# Shaping a nanobody against a Pedobacter DUF1902 protein

The target is a DUF1902 domain-containing protein from Pedobacter.

Target sequence: MKLSDYPSNKTVFSTIYVTRKNAPLTYVSIDEDGDIQALSDDEAEMEEAVIITVEQLLSIDPSLKTIDDIHNGASYDKDPESDIWVKS

Starting nanobody, numbered sequentially along the chain: QVQLQESGGGLVQPGGSLRLSCSASGSDYKIVFAGWYRQALGKQRELVANIWRIPRTRYIDSVKGRFTISRDNAKNMVYLQMNSLKPEDTAVYFCNALLVSRGVLTELYNYWGQGTQVTVSS

Backbone model:
């Protein structure tokens, strides 16, 4: 399964570092409920968390389209220099 | 409407252990991001550790290797295991969490617990 297989308005939990401050995305996870978290290496405070959509996430980092084994409980780390996603 | 409930504080000797627990009341919400903060007498509240819904964690340097934050998503619980406790760990410990409605995942709600006292003394 790919992230693009979700509804475009699927909820993603992220931070202002990713969405407003252009920090490289380094971590994506799907929990057992199917909820998606997309984070940079920045140490976020509670008030810095935001909700976005899968469509917005794929616009922020198109390299996520290379992940093809998405499932509940999966997580992935990215080397920001190579743009390669590795299952964690 | 929603309350965070802390438990597990108390009086321990140096080198001892305590396990703090934090639960979110209300079956309509789940914890997305949570943390433990502490406030010693006369000091500002400081972060101790935090955890995202999947086990991505952060610790302040003074507790690394001694404290472990964890969570049980099925029970909507967050824990802080505190080992090798020192007198300087004496503080009121607060749970803080971002919650989202299980039915509508469009808003994050930030709640604080009331605090639980941890006292480390010989």
């Amino acid at each position: 399964m790919k992230l693009s297989d979700y509804p475009s308005n699927k909820t993603v939990f992220s931070t202002i570092y990713v969405t407003r401050k252009n920090a490289p995305l380094t971590y994506v996870s799907i929990d057992e409920d199917g909820d998606i978290q997309a984070l940079s290496d920045d140490e976020a405070e509670m008030e810095e968390a935001v909700i976005i959509t899968v469509e917005q996430l794929l616009s922020i980092d198109p390299s996520l389209k290379t992940i093809d084994d998405i499932h509940n409980g999966a997580s992935y780390d990215k080397d920001p220099e190579s743009d390669i996603w590795v299952k964690s | 409407q929603v309350q965070l409930q802390e438990s597990g504080g108390g009086l321990v000797q140096p080198g001892g252990s305590l396990r703090l627990s934090c639960s979110a009341s209300g079956s309509d919400y789940k914890i997305v991001f949570a943390g433990w903060y502490r406030q010693a007498l006369g000091k500002q509240r400081e972060l101790v550790a935090n955890i995202w819904r999947i086990p991505r964690t952060r610790y302040i340097d003074s507790v690394k290797g001694r404290f472990t934050i964890s969570r049980d998503n099925a029970k909507n619980m967050v824990y802080l295991q505190m080992n090798s406790l020192k007198p300087e760990d004496t503080a009121v410990y607060f749970c803080n969490a971002l919650l989202v409605s299980r039915g509508v995942l469009t808003e994050l709600y930030n709640y604080w617990g009331q605090g639980t006292q941890v006292t480390v003394s010989s």

Every structure and outcome here comes from computed predictions, not from measurements of binding.

## CDR2 and the target's strands

Step 1 makes the binder swap R53->F in CDR2, and predicted affinity rises. The arginine forms salt bridges with target D31 and D33. Phenylalanine gives these up to lie against target F13, D31, D35 and Q37, keeping the backbone hydrogen bond to Q37, while binder K30 picks up a bridge to D31. A ring apparently suits this spot when a nearby lysine can meet the acids. The F53 design becomes the incumbent.

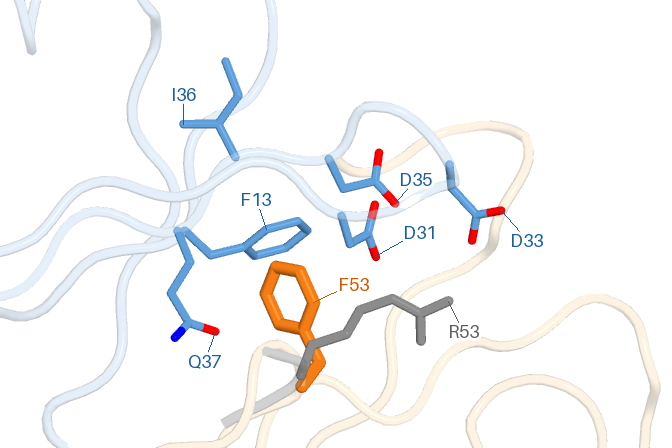
R53->F beside target F13, D31, D33, D35 and Q37, with the old side chain gray, the new one orange and target residues blue. These views use one predicted model apiece and draw its polar contacts as dashes; the description keeps to bonds found in a majority of the models.

Step 2 pairs A34->V in CDR1 with T106->Y in CDR3 and scores below the incumbent. Position 34 only grazes target M46 either way. The tyrosine reaches target T11 and F13 and hydrogen-bonds to D35, but binder L105 loses its hold on T11. The new contacts may not repay the disturbance to the loop, though neither swap is tested alone.

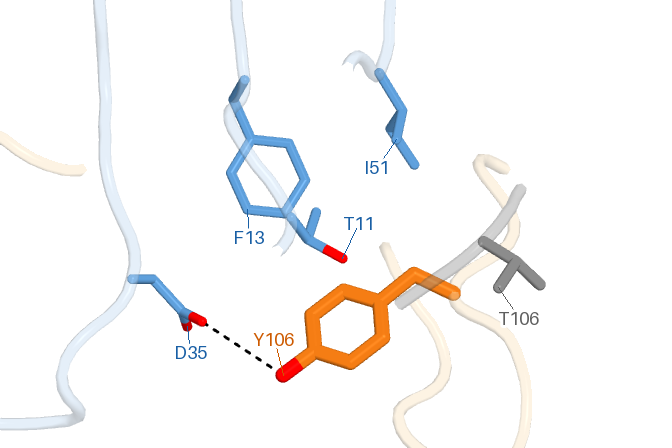
T106->Y with target T11, F13, D35 and I51.

With W52->T in CDR2, step 3, predicted affinity falls sharply. Tryptophan spans target T15, Q37, L39 and A49, whereas threonine only skims Q37 and L39. The broad ring probably buries strand surface that a small side chain cannot cover.

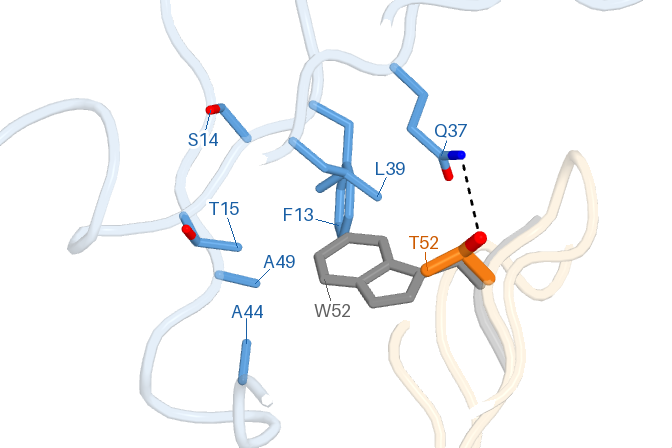
W52->T with target T15, Q37, L39 and A49.

Step 4, F53->A, is predicted to be damaging. Only a faint touch on target Q37 survives, and neighboring binder I54 loses both packing and its backbone hydrogen bond to Q37. This suggests that F53 also helps seat the rest of CDR2.

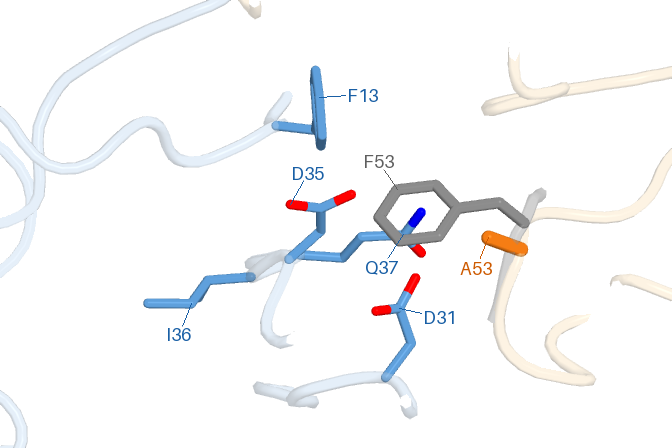
F53->A with target F13, D31, D35 and Q37.

Step 5 combines F53->R with I54->A, and the pair is inferior by the score. Arginine rests on target D31 and Q37 without recovering its salt bridges. Alanine gives up the isoleucine's contacts with target S29, I30, D31 and Q37, so hydrophobic bulk at 54 plausibly helps hold the loop against the strands.

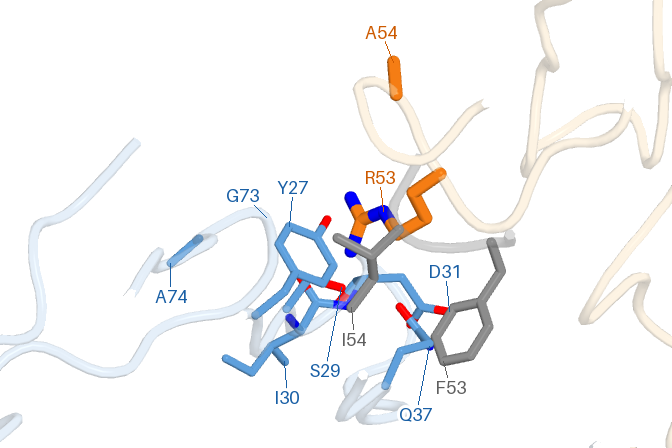
F53->R and I54->A near target Y27, S29, I30, D31 and Q37, with the old binder overlaid on the new pose.

In step 6, F33->L in CDR1 accompanies F53->R, and predicted affinity is much lower. Leucine keeps target M46 but loses A44. Arginine regains its bridges to target D31 and D33, yet the ring's packing disappears, as does the bridge from binder K30 to D31. Step 1 implicates the reversal at 53 in at least part of the loss.

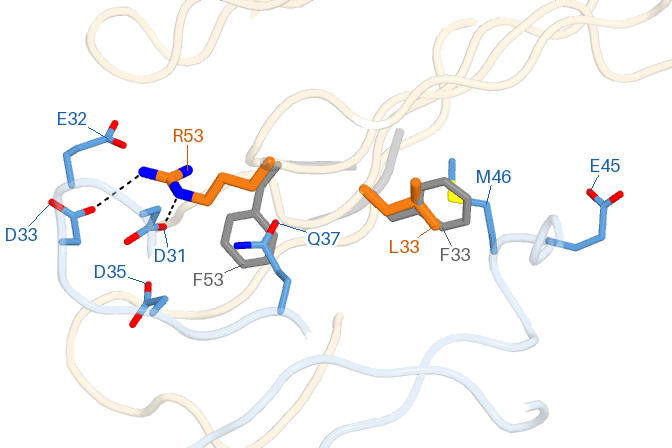
F53->R and F33->L with target D31, D33, Q37 and M46.

Step 7, F53->L with R102->Y in CDR3, scores below the incumbent. Leucine retains target D31 and the backbone bond to Q37 but misses F13 and D35. Tyrosine cannot replace the salt bridge from R102 to target D33. Either loss could matter, and F53 stays.

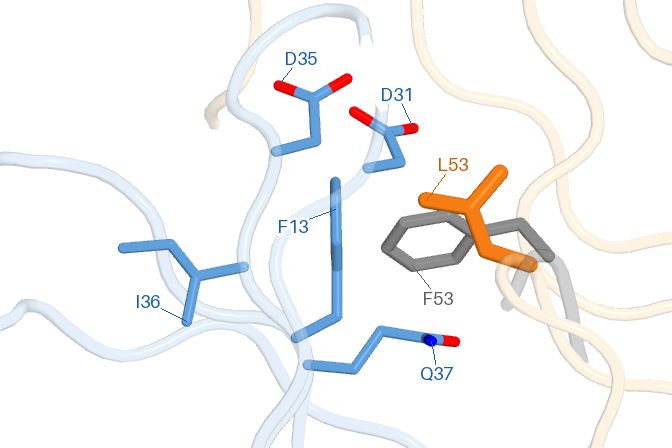
F53->L with target F13, D31, D35 and Q37.

## The acidic cluster and target F13

Step 8 makes the CDR1 swap K30->L, and predicted affinity falls steeply. Lysine bridges target D31, D33 and D35, while leucine offers only contact with F13. This lone swap is good evidence that the acidic cluster favors a positive charge at binder position 30.

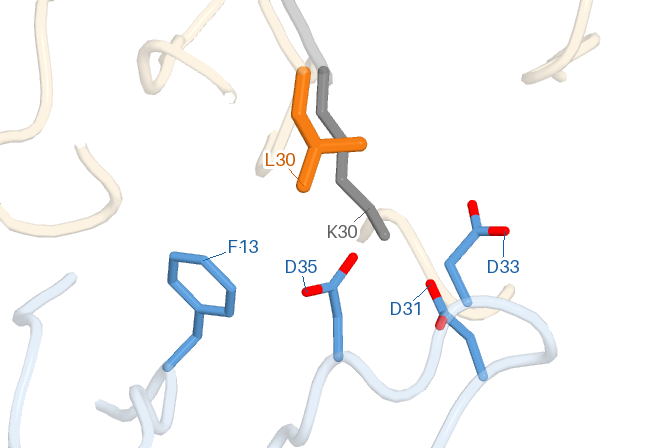
K30->L with target F13, D31, D33 and D35.

Step 9 joins K30->N to G35->V, also in CDR1, and is far inferior by the score. Asparagine hydrogen-bonds to target D33, but a neutral amide seems a poor substitute for the charge. Valine adds contact with target M46, and binder W52 shifts from Q37 and A49 toward F13 and A44, which may also contribute.

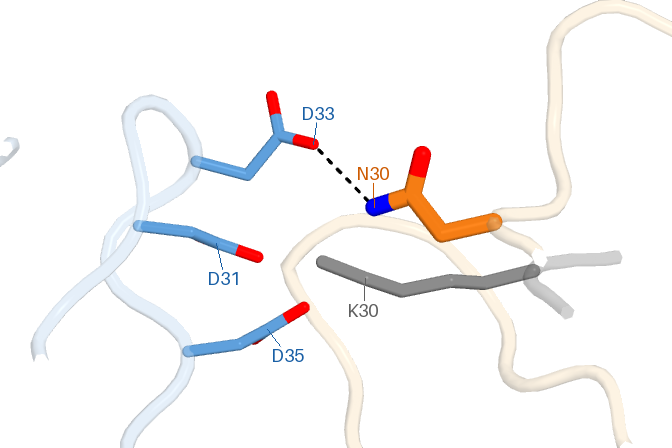
K30->N with target D31, D33 and D35.

After V32->I in CDR1 and L105->N in CDR3, step 10, predicted affinity is lower. Isoleucine meets target F13 as valine does. Asparagine still touches target T11 but lacks the backbone hydrogen bond, and binder I54 loses its packing against Q37. The two swaps' effects cannot be separated.

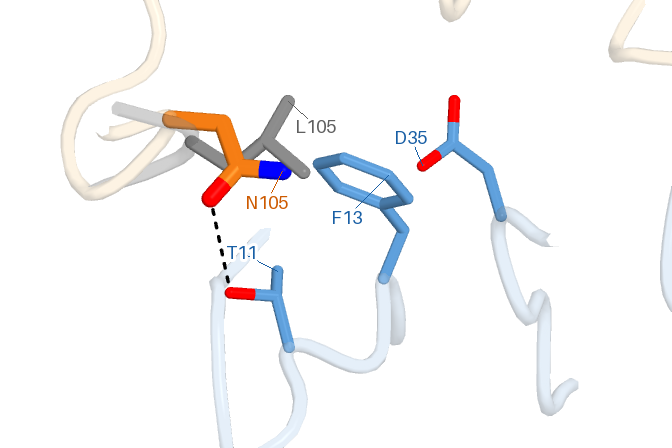
L105->N with target T11, F13 and D35.

## Around target E43 to M46

Step 11 combines F33->L with G103->S in CDR3 and scores above the incumbent. Leucine again keeps target M46 and releases A44, while position 103 has no lasting target contact before or after. The contacts do not explain the gain, but leucine is evidently acceptable at 33 when F53 is present. Both swaps carry forward.

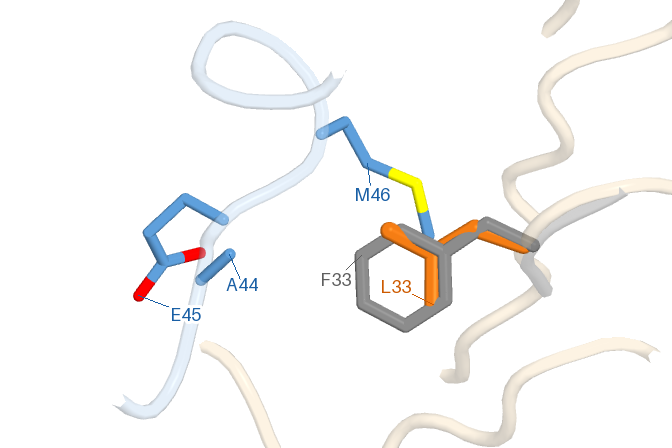
F33->L with target A44, E45 and M46.

Step 12, L33->M with G35->E, is predicted to be severely damaging. Methionine contacts target E45 as well as M46. The glutamate also reaches M46, but puts a negative charge beside E45, and binder Y37 loses its hydrogen bond to that residue. Repulsion is a likely cause, although methionine may share the blame.

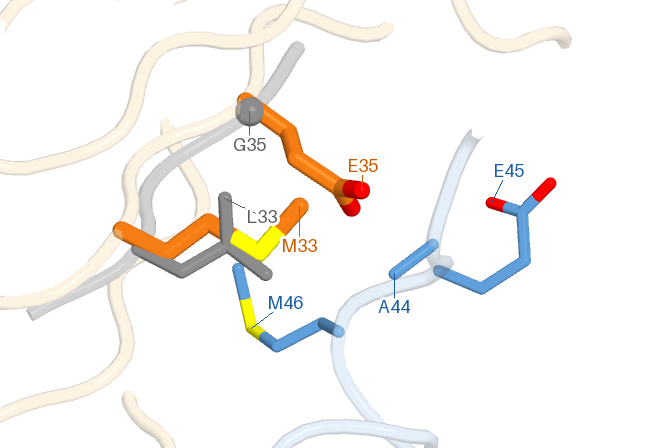
L33->M and G35->E with target A44, E45 and M46.

Step 13 introduces R58->K in CDR2 and L108->H in CDR3, and predicted affinity falls a long way. Lysine keeps a salt bridge to target E45 but loses arginine's bridge to E43 and its hydrogen bond to that residue's backbone. Of the leucine's hydrophobic partners, target F13, A49, V50 and I51, the more polar histidine retains only I51. Preserving charge or rough size need not preserve contacts.

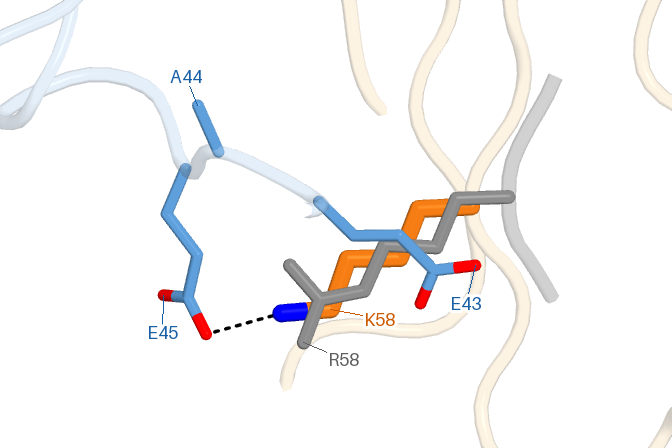
R58->K with target E43, A44 and E45.

## CDR2 and CDR3 along the strands

Step 14, F53->S with N110->Y in CDR3, scores far below the incumbent. Tyrosine settles against target M46 and E47, where asparagine only brushes M46. Serine, however, abandons the ring's packing, and binder I54 loses its backbone bond to target Q37. The resemblance to step 4 points to the small residue at 53 as a cause.

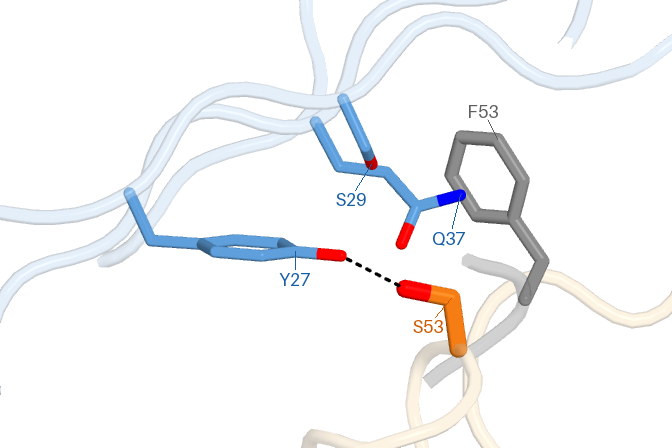
F53->S near target Y27, S29 and Q37, with the old binder overlaid on the new pose.

With the CDR3 swaps T106->V and L108->V, step 15, predicted affinity is much lower. Position 106 remains marginal. V108 reaches only target I51, and binder L105 comes away from T11. As with histidine in step 13, poor coverage of the hydrophobic patch is a plausible explanation.

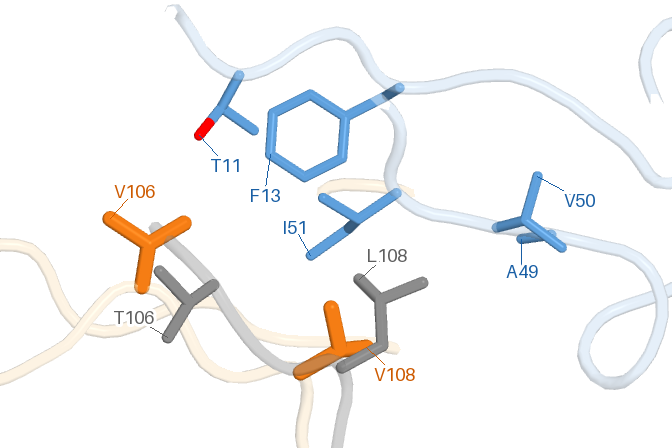
L108->V and T106->V with target T11, F13, A49, V50 and I51.

Step 16, L105->Q, is predicted to be tolerated, scoring about level with the incumbent. Glutamine keeps the packing and backbone bond at target T11 and adds a hydrogen bond to D35. That bond may merely replace one to water. The incumbent keeps L105.

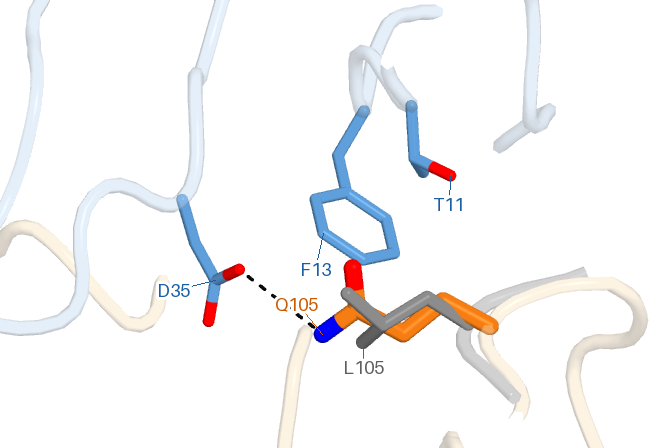
L105->Q with target T11, F13 and D35.

Step 17 pairs R56->L in CDR2 with T106->A and is inferior by the score. Arginine lies along target Y27 and L39 and hydrogen-bonds to Y27, whereas leucine makes only glancing contact. Position 106 hardly meets target I51 in either form, so losing arginine's reach and polar tip seems the likelier cost.

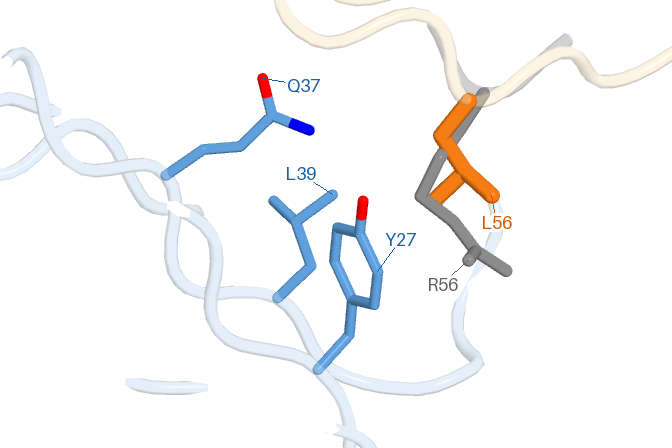
R56->L with target Y27, Q37 and L39.

## The rim of the interface

Step 18 makes D28->V in CDR1 and S101->T in CDR3, and predicted affinity is higher. Neither position contacts the target consistently, before or after. Binder Y29 now rests on target D35 and hydrogen-bonds to it, while binder R102 loses its bridge to D33 and L105 leaves T11. Removing a negative charge may ease CDR1's approach to the acidic cluster, but neither swap is isolated. Both are kept.

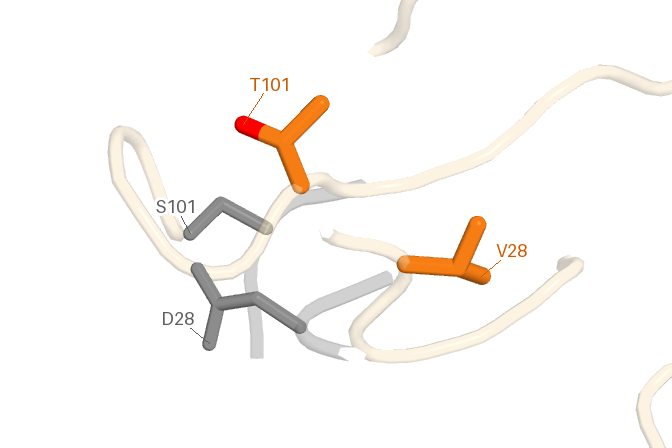
D28->V and S101->T, with no target residue near enough to draw.

## What the target's surface favors

The best design is the incumbent after step 18. It carries D28->V, F33->L, R53->F, S101->T and G103->S, scores far above the starting nanobody, and has a confidently predicted interface.

Final sequence: QVQLQESGGGLVQPGGSLRLSCSASGSVYKIVLAGWYRQALGKQRELVANIWFIPRTRYIDSVKGRFTISRDNAKNMVYLQMNSLKPEDTAVYFCNALLVTRSVLTELYNYWGQGTQVTVSS

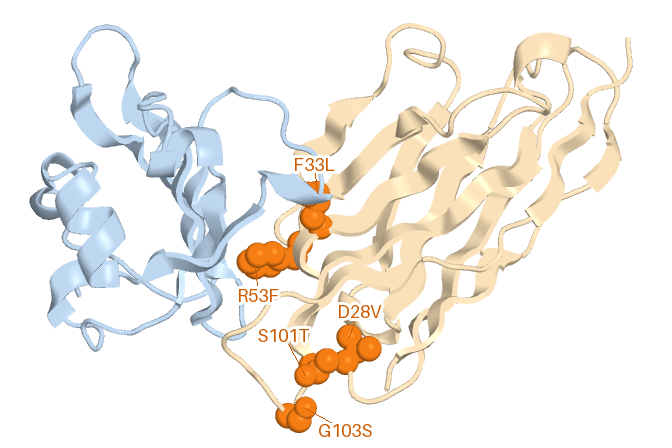
The final complex, with the target pale blue, the binder pale orange and side chains that differ from the start as orange spheres.

The predictions most clearly favor three binder residues, each tested by a lone swap: positively charged K30 facing target D31, D33 and D35; broad, aromatic W52 over target T15, Q37, L39 and A49; and F53, whose ring reaches target F13.

Paired swaps give less direct support to hydrophobic I54 on the strands, L108 across target F13 and A49 to I51, and arginines at 56 and 58 for target Y27 and E43. Leucine suffices at binder position 33 against target M46, and position 105 accepts glutamine.

The predictions disfavor neutralizing binder position 30, shrinking 52 or 53 and, more tentatively, placing an acid at 35 beside target E45. Added contacts at the edges do not rescue designs that give up the central ones.